Substitutions in a nanobody designed against UPF0102 protein DBY24_06620

Target, UPF0102 protein DBY24_06620 from Bacteroidales: MAKHNLLGVRGEEAAARFLMFRDYSILEQNWRVGHLEVDIIAQKRGLLIFVEVKTLADTNVILPEEHVDEEKREHLIKAAEAYLKIKNLDQQVRFDIISVTGSEPPYEIRHIENAFEVPPTFVGR

Starting nanobody, numbered sequentially along the chain: QVQLQESGGGLVQAGGSLRLSCAASAATFRIDDAGWYRQAPGKERAAAAAAVAGVLYPAADSVKGRFTISRDNAKNTVYLQMNSLKPEDTAVYYCAASGRSNYLKKYWGQGTQVTVSS

Structure prediction before any mutation:
């Protein structure tokens, strides 16, 4: 946990506020079970969306598939499976990235829907 | 009790302009985030513009460059400036807003009709 966590906390709040005004319902913020963590879990028309929030201070460009490394993808997938199991849900899921760029307001917010594919072995596919 | 009231709607000819207003009535509620939405006949409500976390969003490509959201914090009021109006902009326009104390609670206005004639 580093000092840039204050920037990340403000970025996560901004992302949740952004989703609220795009007709998402926010189900969880900073959801944790064991070592698994998800920044935002949201819902829109029955679709369950697991959101990774990236706060960018030094770049303004995020390529959807290239800014979530393999380790983070596996982490998010496991977190989604755990959430579905714990909540006894069998819903279609989607994995999104929201990038929040800037150290102070106004921020630039980019929303990348369906940032990576659901693996073949995933429950709820 | 938080109440939002839209005003400024009405009938306008294509190519014209309208300015919608959304004011919050409760003294203890300060608008922090706000959005304008519209619902055309037979369609689902869709975002037209938003001001969230200090950022102004264009809502949809169809209104990009024509609609501008702004705010007057002293009057606790949010505006939608609508220029170069087209008949397909005909809809009921709704304001929604959140306050700082509970940014996940969104309040809605009752809506104002905008009708654009050819």
């Amino acid at each position: 946990m580093a000092k840039h966590n204050l920037l990340g906390v403000r970025g996560e709040e901004a992302a949740a506020r952004f989703l609220m005004f795009r007709d998402y319902s926010i189900l969880e913020q900073n959801w944790r079970v064991g070592h698994l963590e998800v920044d935002i879990i949201a819902q829109k028309r029955g679709l369950l969306i697991f959101v990774e929030v990236k706060t960018l201070a030094d770049t303004n460009v995020i390529l959807p598939e290239e800014h979530v490394d393999e380790e983070k993808r596996e982490h998010l997938i496991k977190a989604a499976e755990a959430y579905l199991k714990i909540k006894n849900l069998d819903q279609q899921v989607r994995f999104d990235i929201i990038s929040v760029t800037g150290s102070e307001p106004p921020y630039e917010i980019r929303h990348i829907e369906n940032a990576f594919e659901v693996p073949p072995t995933f429950v709820g596919r | 009790q938080v109440q939002l009231q839209e005003s400024g709607g009405g009938l306008v000819q294509a190519g014209g302009s309208l300015r919608l207003s959304c004011a919050a009535s409760a003294a203890t509620f300060r608008i922090d985030d706000a959005g304008w939405y519209r619902q055309a006949p037979g369609k689902e409500r869709a975002a037209a513009a938003a001001a969230v976390a200090g950022v102004l969003y264009p809502a949809a490509d169809s209104v990009k460059g024509r609609f501008t959201i702004s705010r007057d914090n002293a009057k606790n009021t949010v505006y939608l400036q609508m220029n170069s109006l087209k008949p397909e902009d005909t809809a009921v326009y709704y304001c929604a807003a959140s306050g700082r104390s509970n940014y996940l609670k969104k309040y809605w206005g009752q809506g104002t009709q905008v009708t654009v004639s050819s």

All structures and binding changes were computed, not measured, and reflect how a structure prediction model judged each variant's interface.

The first trial made D33L+G35L in the binder's CDR1. D33 had formed a salt bridge with target R17 and rested against target F21, which G35 grazed. Following these substitutions, the predicted complex was far less stable. The model could not place the binder reliably, so the likely causes, a lost charge pair and crowding near target F21, remained uncertain. The starting sequence stayed the working design.

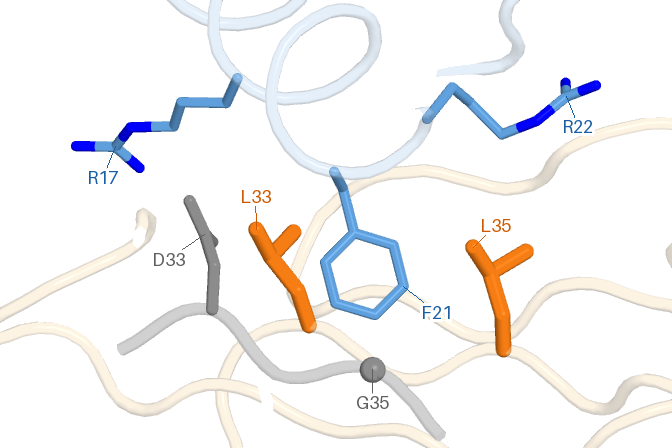
D33L+G35L near target R17, F21 and R22, with old side chains in gray, new ones in orange and target residues in blue. The close-ups each come from a single predicted structure, whose polar contacts are dashed; only those that persist from model to model count as bonds in the text.

Trial 2 made G54S+V55I in CDR2, where G54 had lightly touched target P106 and V55 had lain against target P106 and Y107. Given this pair, the model expected diminished binding, and it was dropped. The binder shifted: S54 made no lasting contact, I55 only brushed target P106, and binder V52 left target R17 and F21. A new backbone hydrogen bond from binder L56 to target Y107 apparently did not compensate.

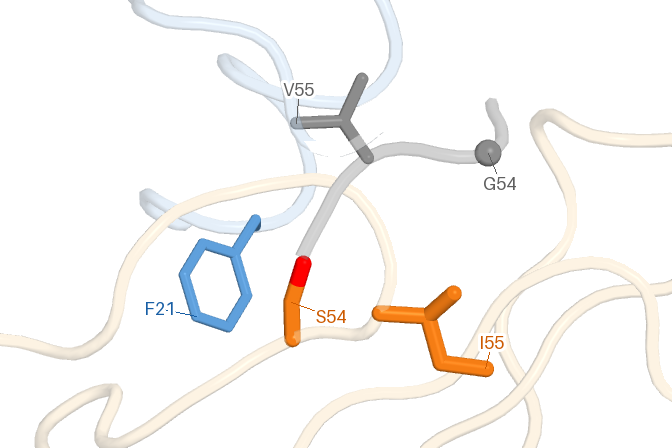
G54S+V55I with target F21, the old binder laid onto the new pose.

Trial 3 made A96S+S98A in CDR3. A96 had grazed target F21, and S98 had sat against it. With these substitutions, the modelled binder held the target about as firmly. Both contacts persisted, suggesting that a hydroxyl mattered little at either position. The working design was unchanged.

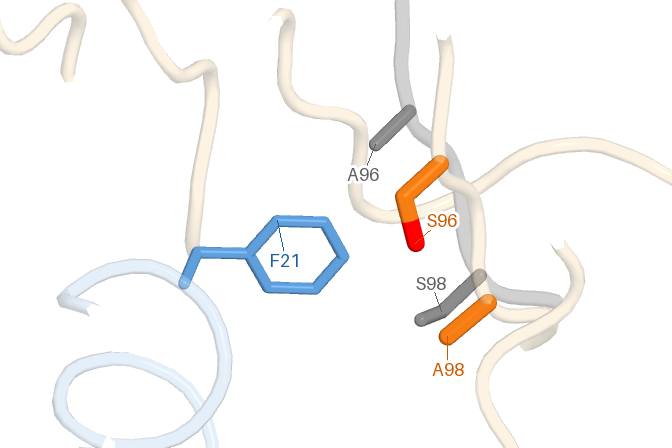
A96S+S98A beside target F21.

Trial 4 made D33F+A97V, replacing the CDR1 partner of target R17 and a CDR3 alanine at the edge of target F21. Following this change, the computed complex was less stable, and the pair was discarded. F33 lay against target R17 and F21, but binder V52 lost both, and V97 added nothing. An aromatic ring was probably a poor replacement for the charge pair.

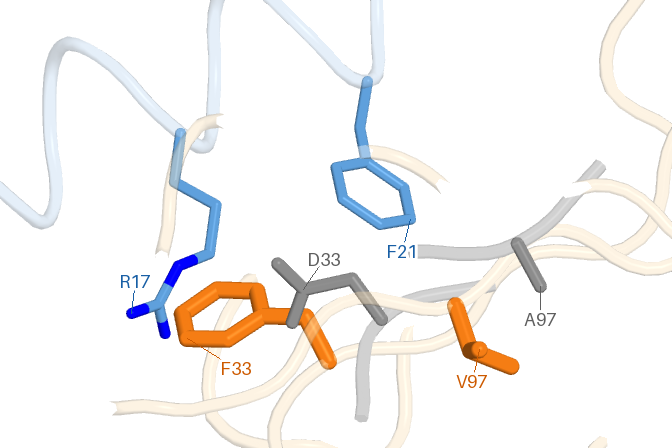
D33F+A97V near target R17 and F21.

Trial 5 made S98A+R100L in CDR3. S98 had contacted target F21, while R100 had no consistent partner. Given these substitutions, the model expected improved binding, and both entered the working design. A98 stayed on target F21, and L100 settled against target R17, although salt bridges from binder D32 to target R17 and binder E44 to target R45 disappeared. Leucine plausibly covered the arginine's hydrocarbon stem while removing a like charge nearby, but its effect was not isolated.

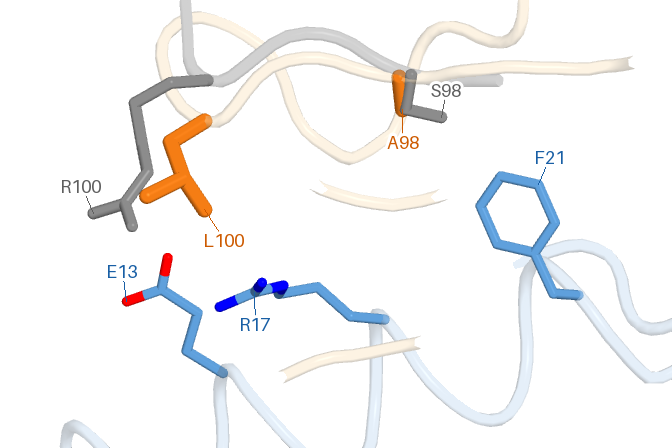
S98A+R100L with target E13, R17 and F21.

Trial 6 made G35E+L104Y. G35 had bordered target F21, and L104 in CDR3 had nestled against target M20 and I26. With this pair, the binder was predicted to hold the target far less firmly, and neither substitution was kept. No dependable pose emerged. Either larger side chain might have crowded its hydrophobic surroundings.

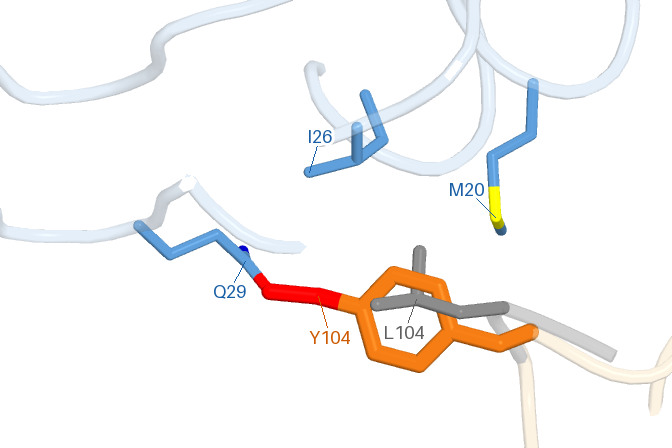
L104Y near target M20, I26 and Q29.

Trial 7 made A34W+L56K. A34 in CDR1 had skimmed target F21, and L56 in CDR2 had made no regular contact. Following these substitutions, the predicted complex was more stable, and both joined the working design. W34 remained peripheral, but K56 lay against target P106 and E108 and formed a backbone hydrogen bond with target Y107. Binder A50 reached target F21, the backbone of binder A53 bonded to target R17, and the binder E44 salt bridge returned. A better-seated CDR2 probably contributed, though either substitution could have caused it.

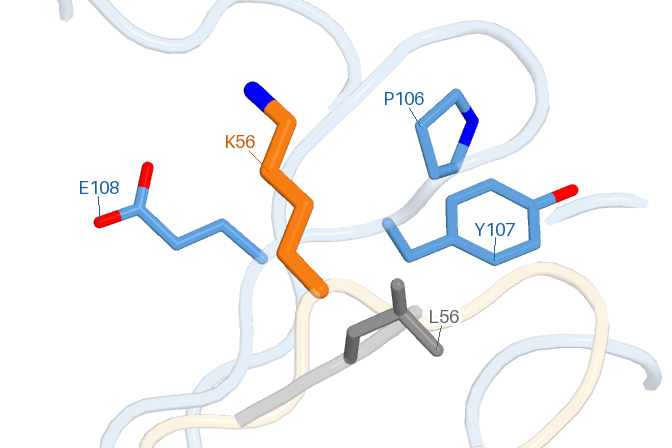
L56K with target P106, Y107 and E108, the old binder laid onto the new pose.

Trial 8 made P58R+L104A. P58 in CDR2 had contacted target F18 and bonded through its backbone to target R22, while L104 had covered target M20 and I26. Given this pair, the model expected greatly diminished binding, and it was set aside. R58 formed a salt bridge with target E108 and bonded to the backbone of target I109, but A104 scarcely reached target M20. The new polar contacts apparently could not offset the lost hydrophobic ones.

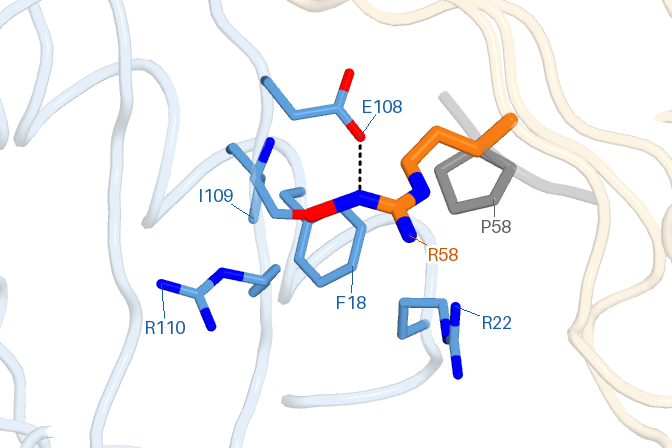
P58R among target F18, R22, E108, I109 and R110.

Trial 9 made G54R+Y103I. G54 had formed a backbone hydrogen bond with target Y107. Y103 in CDR3 had spanned target E13, R17 and Q29, hydrogen bonding to the last. With these substitutions, the modelled binder held the target much less firmly, so the working design stood. R54 kept the backbone bond and gained a salt bridge with target E13, whereas I103 only grazed target R17. Losing the tyrosine's reach and hydroxyl may have outweighed the added charge pair.

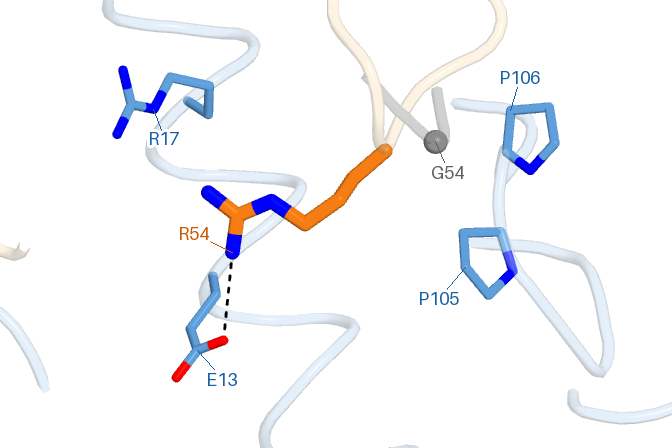
G54R near target E13, R17, P105 and P106.

Trial 10 made V52I+Y103T. V52 in CDR2 had rested on target R17 and F21, and Y103 had extended across target E13, R17 and Q29. Following this change, the computed complex was less stable, and it was not retained. I52 preserved the valine's contacts, but T103 kept only target R17. Threonine was presumably too short to bring its hydroxyl to target Q29.

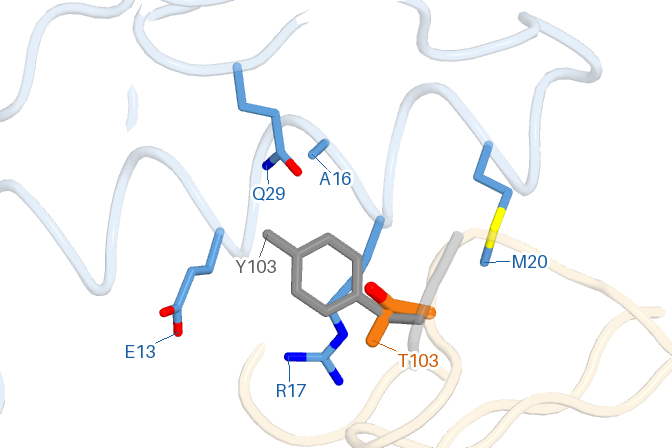
Y103T with target E13, A16, R17, M20 and Q29.

Trial 11 made A96L+Y103T, replacing the same tyrosine and the alanine that skirted target F21. Given this pair, the model expected sharply diminished binding, and it was dropped. T103 again retained only target R17. L96 pressed against target F21 while binder K106 lost contact with it. The steeper decline than in trial 10 suggested that A96L was less well tolerated than V52I alongside T103, perhaps through crowding.

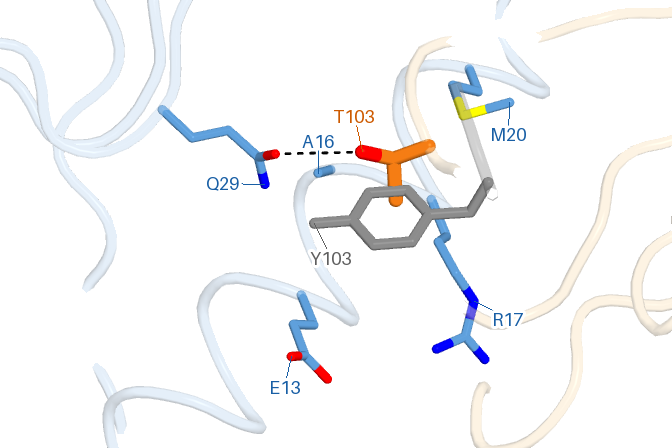
Y103T near target E13, A16, R17, M20 and Q29.

Trial 12 made Y57M+S101R. Y57 in CDR2 had contacted target F18, F21 and R22 and bonded to the backbones of both phenylalanines. S101 in CDR3 had no steady partner. With these substitutions, the binder was predicted to hold the target more firmly, and both were added to the working design. M57 kept target F18 and R22 without the hydrogen bonds, and R101 found no partner. The contacts did not explain the gain, although flexible methionine may have fitted more easily.

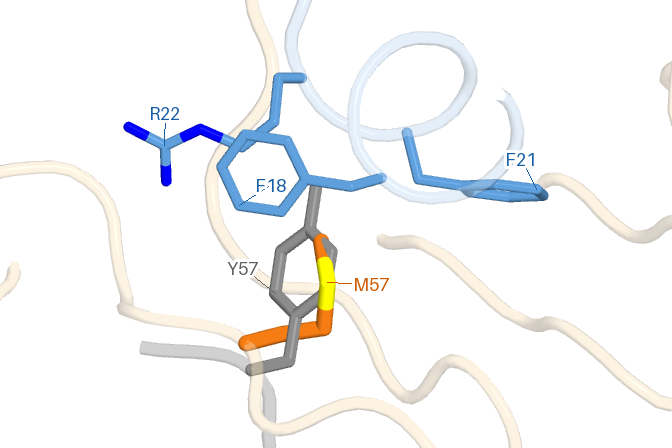
Y57M beside target F18, F21 and R22.

Trial 13 made G35S+L100P. G35 had lain just within reach of target F21, and L100 had rested on target R17. Following these substitutions, the predicted complex was much less stable, and they were discarded. S35 met target F21 as binder Y37 and A50 lost it, and P100 disengaged from the target. Even serine may have been too large at position 35, and proline could also have distorted CDR3.

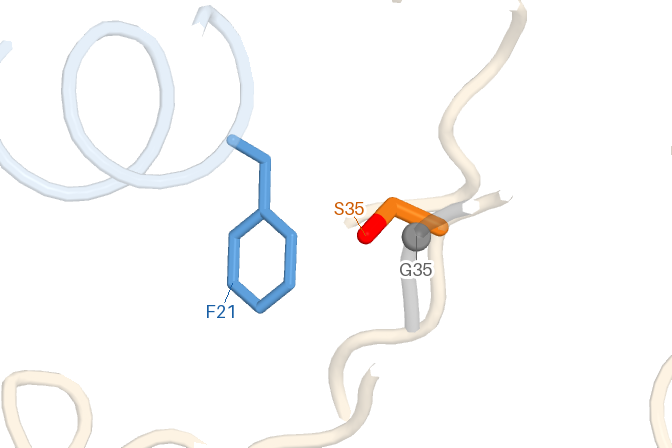
G35S beside target F21.

Trial 14 made M57Y+A98S, restoring two starting residues. M57 had touched target F18 and R22, and A98 target F21. Given these reversions, the model expected diminished binding, so the working design kept M57 and A98. Y57 regained a hydrogen bond to the backbone of target F21 and S98 stayed on its ring, but binder V55 lost target A14. Together with trials 3 and 12, this hinted that methionine suited position 57 better despite its lack of hydrogen bonds.

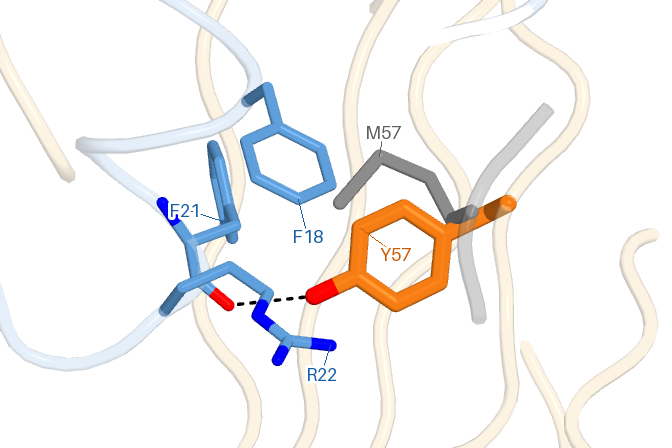
M57Y beside target F18, F21 and R22.

Trial 15 made D33E+Y103W. D33 had paired with target R17 and touched target F21, while Y103 had contacted target E13 and R17 and bonded to target Q29. With this pair, the modelled binder held the target far less firmly, and it was not kept. E33 preserved the salt bridge. W103 contacted target A16, R17, M20 and Q29 but lost target E13 and the hydrogen bond. Binder Y37 and A53 also lost hydrogen bonds, suggesting that the larger residues disturbed the surrounding fit.

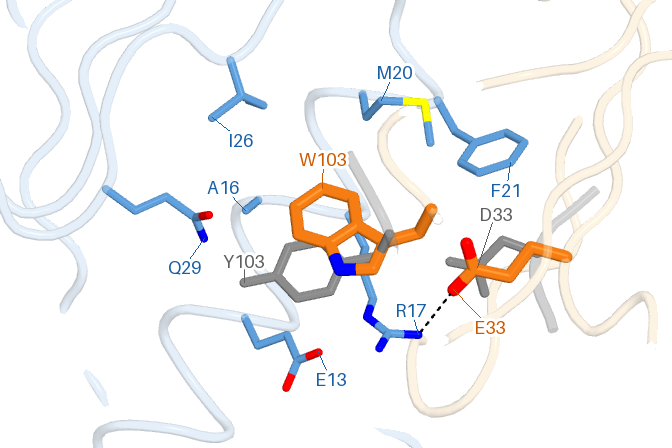
D33E+Y103W among target E13, A16, R17, M20, F21, I26 and Q29.

Trial 16 made W34Y+K56V. W34 had grazed target F21, and K56 had lain along target P106 and E108 with a backbone bond to target Y107. Following this change, the computed complex was less stable, and the working design stood. Both new residues kept those contacts, leaving the reason unclear. Binder A47 and P58 lost interactions with target R22, and valine lacked a positive charge to complement target E108.

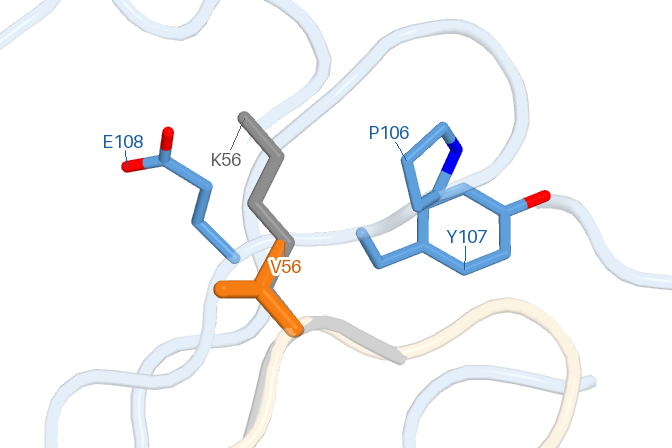
K56V with target P106, Y107 and E108.

Trial 17 made G54L+L104V. G54 had bonded to the backbone of target Y107, and L104 had contacted target M20 and I26. Given these substitutions, the model expected diminished binding, and they were dropped. L54 kept the bond and reached target E13, A14 and P105, but V104 only brushed target M20. Binder V52 and A53 lost their interactions with target R17, and Y103 its bond to target Q29. Added bulk in CDR2, a shorter residue in CDR3, or both probably unsettled these neighbors.

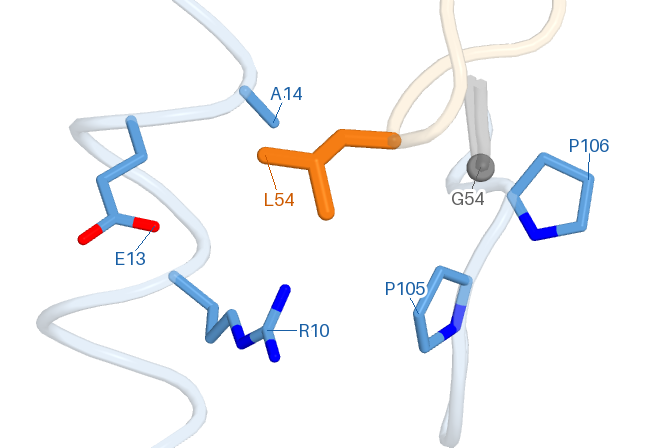
G54L near target R10, E13, A14, P105 and P106.

The best design overall came from trial 12 and carried A34W+L56K+Y57M+S98A+R100L+S101R. Its interface was modelled with confidence, and its predicted binding was far better than that of the starting nanobody.

Final design: QVQLQESGGGLVQAGGSLRLSCAASAATFRIDDWGWYRQAPGKERAAAAAAVAGVKMPAADSVKGRFTISRDNAKNTVYLQMNSLKPEDTAVYYCAAAGLRNYLKKYWGQGTQVTVSS

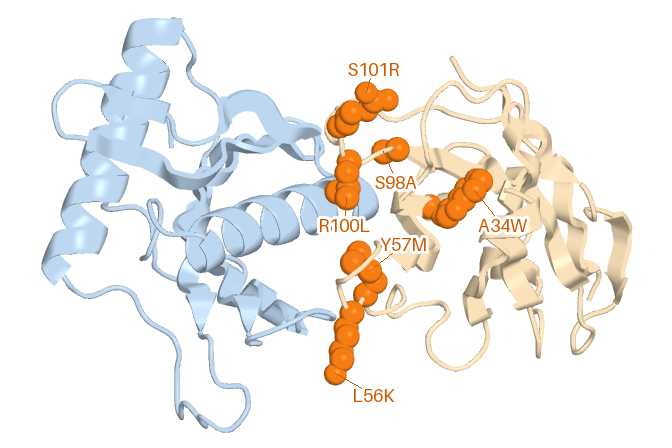
The final complex, with the target in pale blue, the binder in pale orange and side chains that differ from the start as orange spheres.

The predictions favored a binder that closely surrounded the target helix bearing R17, F18, M20 and F21. Target F21 was enclosed by binder Y37, A50, V52, A98 and K106, with room apparently left by G35 and a small residue at 96. Target R17 was best served by the short acid D33 and the hydrophobic L100. Binder Y103 supplied both a ring and a hydrogen bond to target Q29, and L104 had the length to cover target M20 and I26. In CDR2, the favored arrangement placed the backbones of G54 and K56 against target Y107, lysine near target E108, and the nonpolar M57 and P58 against target F18.

Because substitutions came in pairs, these preferences remained inferences. The predictions argued against adding side chains at binder positions 35 and 54, replacing D33 or Y103, and shortening or enlarging L104. New salt bridges at the periphery did not rescue variants that gave up these central contacts.